# Fitting a minibinder to a peptidase S9 domain

The surface this binder covers is mostly loops, with a few helical stretches, and it mixes hydrophobic patches with serines, threonines and lysines. It belongs to a peptidase S9 prolyl oligopeptidase catalytic domain-containing protein from leotiomyceta.

Target sequence: MLSNNIYVSILCLATGTAAAALDAYNVDPNYVSVSGLSSGGFMAAQLAIAHSDTFSTGFGVFAGGPFDCARAQTYTTCMNNMKPSITAPTANMKSWSGNKIADVSNLKDRKVYMQVGSVDTTVGPSVMEQLRQQLSKFVNESNTAYITTQGAAHTFPTDFDGSGNSPCSMALSPYVSNCGYDGAGAVLKWIYGSLNARNPGPSTGQFISFEQQSSYGAAGMDTTGYLYVPTSCVDGSTVCKLHVALHGCLQSHDKVGTKFIDNTGYNKWADTNNIIILFPQAVTDNSLHTIWGGMLLPNTNACWDWVGWYGQDADQKGGVQIAAIVNQVKQIISGYQSKK

The starting design, a 94-residue minibinder: DDSEELFDFLRKKGGLEDYSDEELEEIIDDYLDKYDLSFDEFLDFYENDDDIDDDDNLFTLLYKFLQKQPNKPTDKEMQKQYDELKRKYGIFDI

The predicted pose of the binder on its target:
Amino acid sequence: MLSNNIYVSILCLATGTAAAALDAYNVDPNYVSVSGLSSGGFMAAQLAIAHSDTFSTGFGVFAGGPFDCARAQTYTTCMNNMKPSITAPTANMKSWSGNKIADVSNLKDRKVYMQVGSVDTTVGPSVMEQLRQQLSKFVNESNTAYITTQGAAHTFPTDFDGSGNSPCSMALSPYVSNCGYDGAGAVLKWIYGSLNARNPGPSTGQFISFEQQSSYGAAGMDTTGYLYVPTSCVDGSTVCKLHVALHGCLQSHDKVGTKFIDNTGYNKWADTNNIIILFPQAVTDNSLHTIWGGMLLPNTNACWDWVGWYGQDADQKGGVQIAAIVNQVKQIISGYQSKK
Amino acid sequence: DDSEELFDFLRKKGGLEDYSDEELEEIIDDYLDKYDLSFDEFLDFYENDDDIDDDDNLFTLLYKFLQKQPNKPTDKEMQKQYDELKRKYGIFDI
């Protein structure tokens, strides 16, 4: 009995590489925003629409498409530079308002950023235009930015080189590219307004791994998520902002390591502007799931749930991935100190 | 097998986990046939490890291989042919 306990204790020490529990920070709940690329772009819109009271500052969509796009039409109509219908998705936003999603009236003055590459053939400008049309029914257009990056493919655009990055004109792993356009800076400046110049050098903040377990995890999510905490946000002496940055398909840690975190440039803006960046992680899921419309499909590419893999309510408050990410946000902001 | 390392590498990358060795070779041959190149030439490129990153997926490897050829295609053409390949074999990279 005692020898077994000693042996178990030694085995527990051998597993000491486990991620930390997600901590709380001095983050003002009125300064919470989200953006993402591809499936992360679809998920960013889902989060910001379903929980518009949480993501109250604004949201950004890189290379994405309409909210609820893949429910009443095949998911392939929502990609390949097609022109998906927004009739049923928009009707659902109205009918779900104040119940299954937050009140859509919250969106009226919301800051919304949209960017797509002009030669993106994976999702494409035609799909993104349908998101713009959908959102125009709820969001004042003076609060909307819509950017087409000339010559860019399906990739997260930056204006600096990064290790392992792909050419801007190609949809290649890790789907991050120097396109001469600072996507991270553009989305953050649109949402938050005037910002200090970014850190042009090495990162000065802390990368923290945390457990995406229990209420912070869900089907299709990895066991570990990541947080970038600028030095000013470590000890609670400064009131900080929070931005959630969502990778796309094939950009999870199990696919490309930390390249989405390291190479997108969010951390450069975080360092000089008191912004914590949350990087939730999806993971490869080779199990068959029934998506919206009844088709069986695996989530082999570690996508965020934009097609109903993990429930019919995947784009509503009850969606398991949405709930997990919101719980991560709520934990982070629970350390808010409303002192001046 | 002499190609086993390549196929194991590829199955760890997006959208290919459930493909057999025979299916992966067929997919690669189909793409390379458009450029009059062989699977064996591609395998030789992979084994000589000139510029391969551990995070490279199938299209990145094909791209790097084609860049070393005397009659290298344009970026647009390589992307178009890969998009067609993905549709043909049901490869998901969304």

All structures and changes in binding described here are computed, not measured. Each candidate is made from the best design so far and compared with it.

## Helices 4 and 5, and the binder's periphery

Binder D75, in helix 5, hydrogen-bonds to target S169 and packs against M170. What does the hydrophobic edit D75I do?

Result: It is predicted to impair binding severely, and the binder can no longer be placed reliably. Isoleucine's side chain cannot hydrogen-bond to S169, a likely cause.

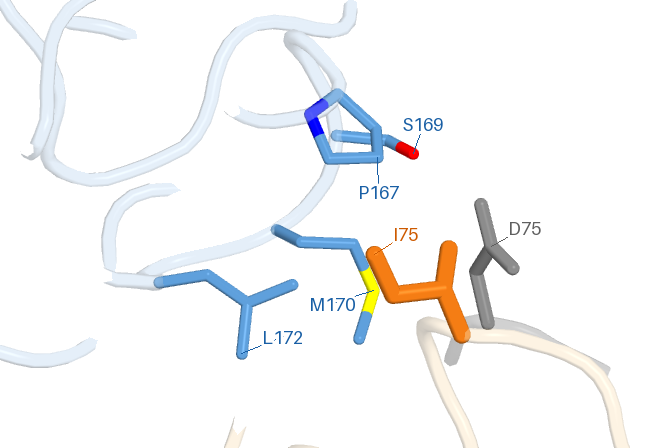
D75I overlaid on the earlier design's pose near target S169 and M170, with the old side chain gray, the new one orange and target residues blue. Each close-up shows one of several predicted models, with close polar atoms joined by dashes; the text follows the consensus of the predictions, so the two can differ.

Binder loop residue D53 forms a salt bridge with target K259. How does the neutral D53Q compare?

Result: The ranking hardly moves, so D53 stays. Q53 makes no lasting contact, while binder G15 gains a backbone hydrogen bond to target T300. The bridge seems dispensable, perhaps because binder D55 also pairs with K259.

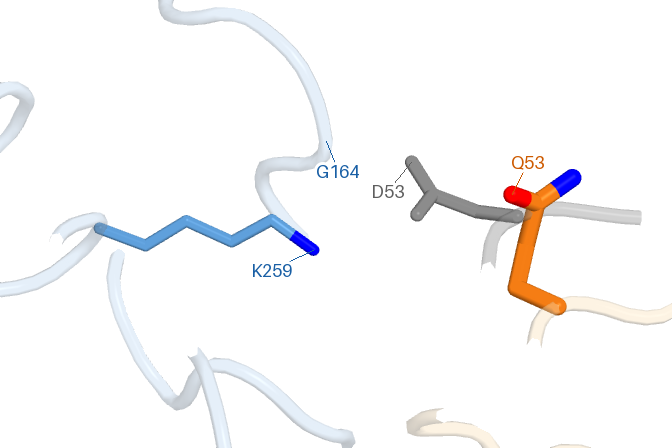
D53Q with target G164 and K259.

In helix 4, binder Y63 rests against target P167, M170 and L172. Can Y63I serve this hydrophobic patch?

Result: The candidate ranks far lower, and its placement is uncertain. Isoleucine probably covers too little of what the broad ring spans.

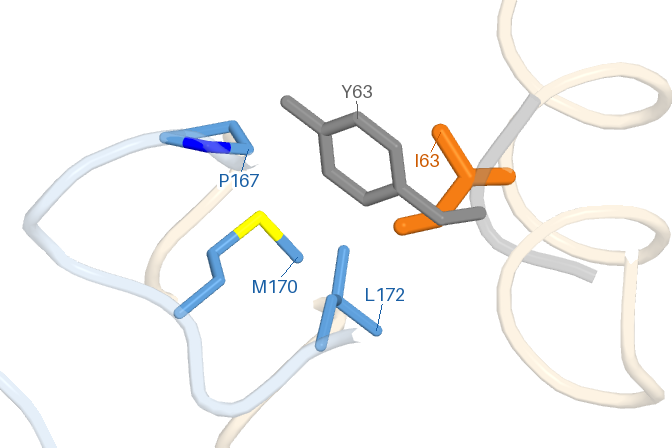
Y63I with target P167, M170 and L172.

What about D75L, which sets a differently branched side chain where aspartate meets target S169 and M170?

Result: Predicted binding is again greatly impaired, with no dependable binding arrangement. This points to lost polarity more than to isoleucine's particular shape.

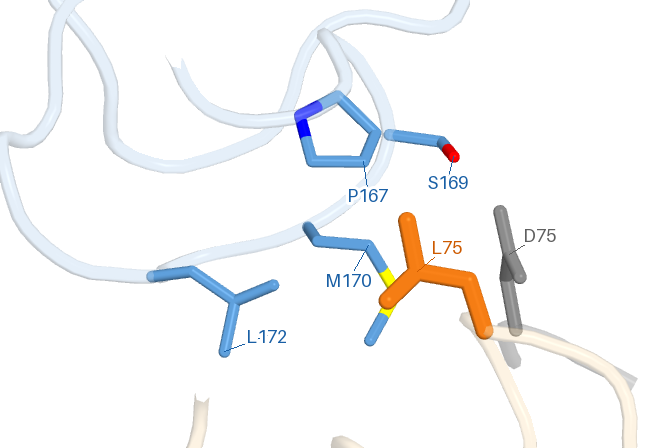
D75L overlaid on the earlier design's pose near target S169 and M170.

Binder D8, in helix 1, has no consistent contact with the target. Does reversing its charge with D8K matter?

Result: Predicted binding is essentially unchanged, and the edit is not kept. Lysine makes no lasting contact either, which probably explains the indifference.

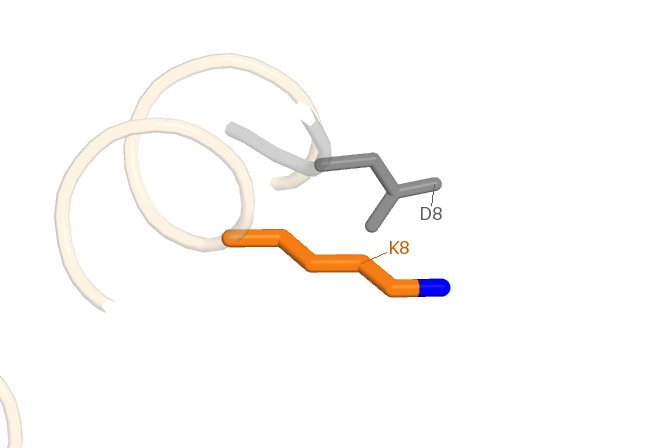
D8K, with no target residue close enough to draw.

Y63L offers leucine in place of the ring lying on target P167, M170 and L172. How does it fare?

Result: It ranks far lower, and the model cannot settle on a complex. With both aliphatic replacements faring poorly, the patch seems to need tyrosine's size or flat face.

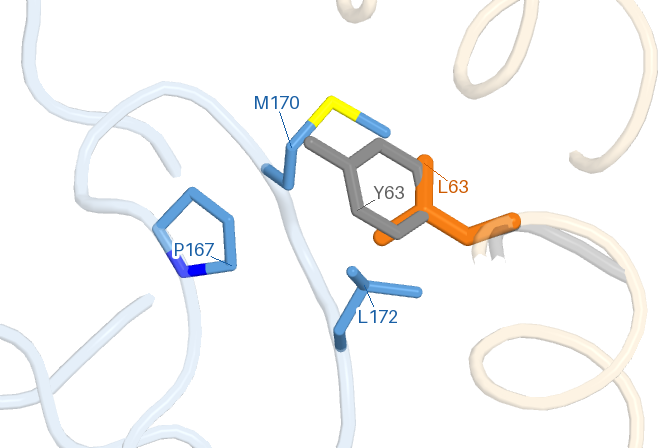
Y63L overlaid on the earlier design's pose near target P167, M170 and L172.

D75Y replaces the acid beside target S169 and M170 with a ring bearing a hydroxyl. What follows?

Result: A large impairment of binding is predicted, and the binder's position is doubtful. Although tyrosine can hydrogen-bond, it may be too bulky, or the site may favor a carboxylate.

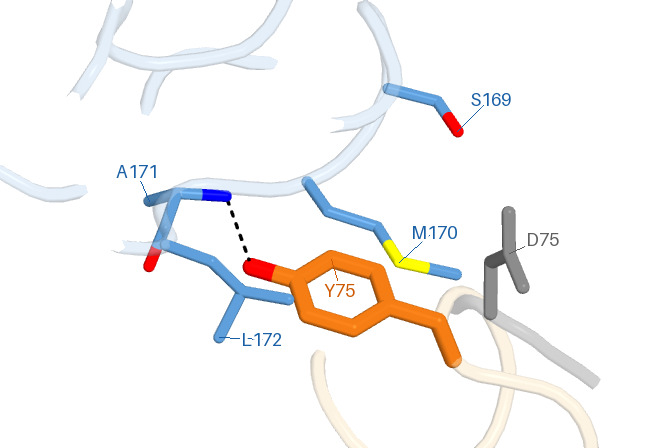
D75Y with target S169, M170, A171 and L172.

## The loop after helix 1, and helix 5

Binder loop residue D18 has no persistent partner on the target. What happens with D18L?

Result: The edit is predicted to improve binding greatly, and this becomes the best design so far. L18 nestles against target N286, P298 and T300, while binder N57's backbone and T60 gain hydrogen bonds to target S173. Leucine probably buries surface that suits a charged group poorly, and may steady the wider interface.

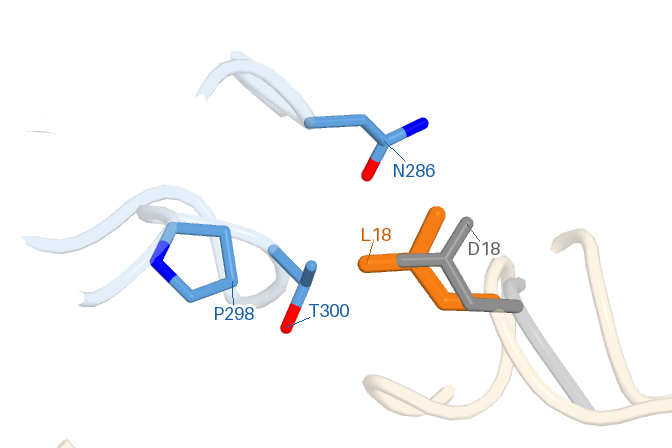
D18L with target N286, P298 and T300.

With L18 in place, D75E lengthens the acid that touches target S169 and M170. What does the extra carbon do?

Result: The candidate ranks higher and is carried forward, so later candidates contain D18L/D75E. E75 keeps both contacts. Binder M78 and Q79 now pack against target M170, and G15's backbone bonds to T300. Binder F59 leaves target M170 and L172, and D55 loses a backbone bond to S173. Glutamate probably preserves the hydrogen bond while letting helix 5 sit more comfortably.

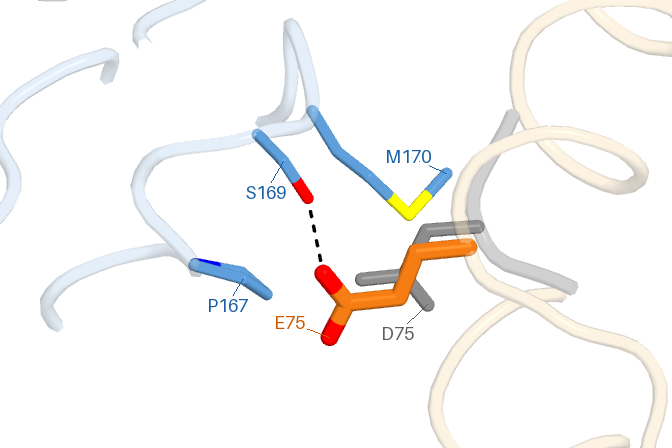
D75E with target P167, S169 and M170.

## The C-terminal tail

Binder F92 hydrogen-bonds to target N301 through its backbone. What comes of adding a hydroxyl with F92Y?

Result: The two designs rank about level, and F92 stays. Y92 keeps the bond and touches target M79. Binder K13 gains a hydrogen bond to target K255's backbone, but L18 loses target P298. These shifts may cancel out.

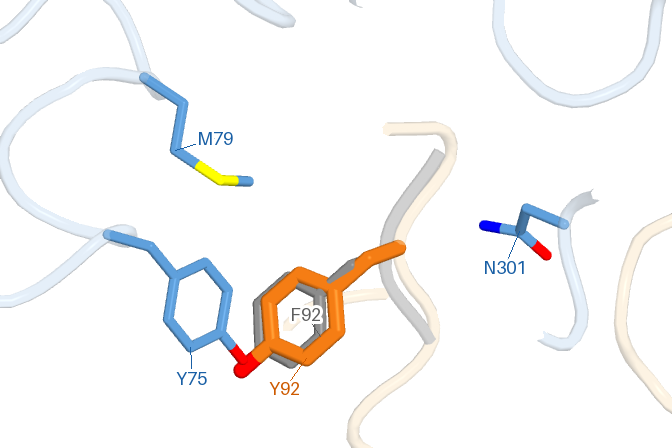
F92Y with target Y75, M79 and N301.

The binder's last residue, I94, sits among target S38, F42, M79, T122, C249 and W306. How does I94V, one carbon smaller, compare?

Result: Valine is predicted to impair binding, so I94 remains. V94 touches only target T122 and H154, suggesting that it is too short to fill this largely hydrophobic pocket.

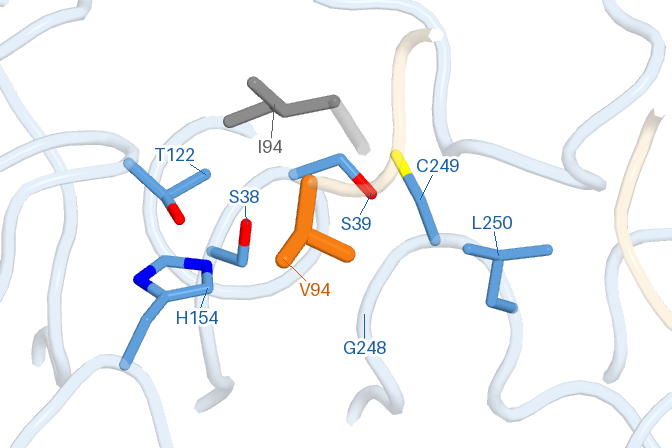
I94V with target S38, T122, H154 and C249.

## Around target K255, K259 and S173

Binder D55 lies against target V256 and forms a salt bridge with K259. What is the effect of D55H?

Result: The candidate ranks far lower. H55 still touches V256, but the bridge is gone. Binder F59 regains target M170 and L172, while Q79 and Y82 lose their packing there, and I94 trades target S38 for V123. Unlike D53, this acid seems to help hold the binder in register.

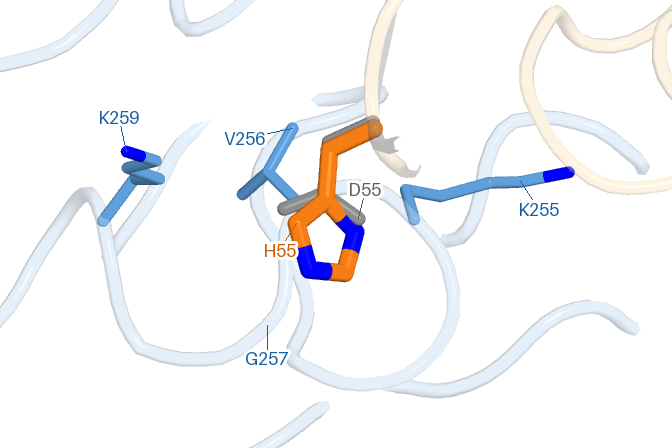
D55H with target K255, V256 and K259.

Binder K13, in helix 1, only grazes target L250, D254 and K255. What does an aromatic ring do here, in K13Y?

Result: A steep impairment of binding is predicted. Y13 merely brushes K255. Although binder F59 regains its packing, G15, L18 and D53 lose their contacts with target T300, P298 and K259, respectively. The ring may displace the adjoining loop, since its own slight contact explains little.

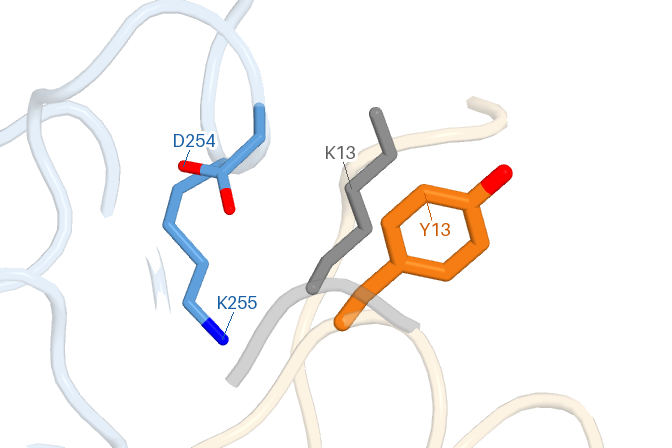
K13Y with target D254 and K255.

In helix 4, binder T60 hydrogen-bonds to target S173, including its backbone. How does the helix-friendly T60A fare?

Result: It ranks far lower, with no trustworthy placement on the target. Alanine lacks the hydroxyl, which probably anchors helix 4 to this target loop.

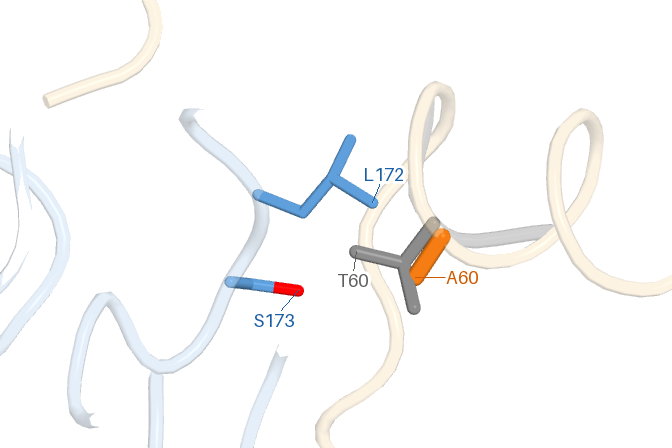
T60A overlaid on the earlier design's pose near target L172 and S173.

Binder loop residue G14 lightly touches target L250, K255 and N301. What happens when G14E puts an acid near that lysine?

Result: Binding is predicted to be much impaired. E14 makes the same faint contacts and no salt bridge. Binder G15's backbone bond switches from target T300 to N301, and L18 loses P298 and T300, though D55 regains its backbone bond to S173. The loop may need glycine's flexibility to position L18.

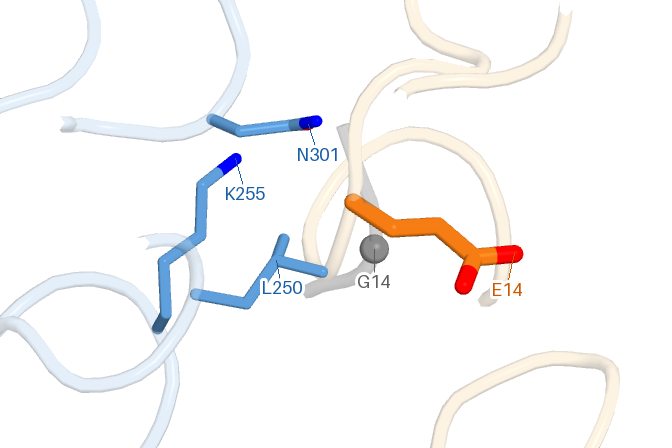
G14E with target L250, K255 and N301.

## The interface as a whole

The best design overall is D18L/D75E, which ranks far higher than the start and has a confidently predicted interface.

Its sequence: DDSEELFDFLRKKGGLELYSDEELEEIIDDYLDKYDLSFDEFLDFYENDDDIDDDDNLFTLLYKFLQKQPNKPTEKEMQKQYDELKRKYGIFDI

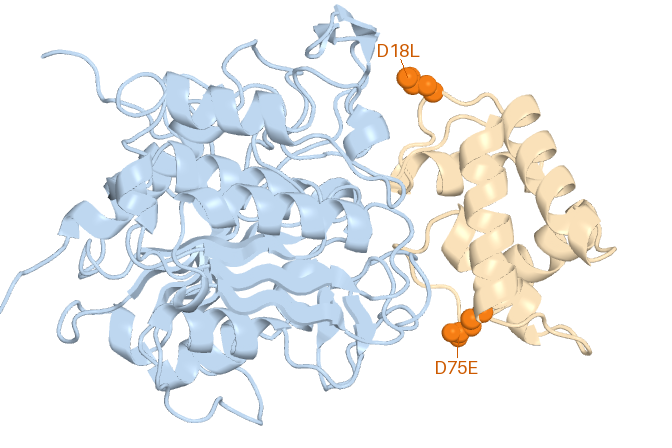
The final complex, with the target pale blue, the binder pale orange and the side chains changed by D18L/D75E as orange spheres.

The predictions favor hydrophobic packing in three places: leucine at binder position 18 against target N286, P298 and T300; tyrosine at 63 across target P167, M170 and L172; and isoleucine at 94 in the pocket lined by target F42, M79 and W306.

They also favor three polar anchors: an acid at binder position 75 for target S169, preferably glutamate; threonine at 60 for target S173; and aspartate at 55 for target K259. Binder positions 8, 53 and 92 tolerate the single edits tried at each.

On this computed evidence, avoid hydrophobic or aromatic residues at binder position 75, smaller aliphatic ones at 63 and 94, and edits that strip the hydroxyl from 60 or the charge from 55. Keep binder K13 and G14 too: they make little contact themselves, but appear to support the loop that presents L18.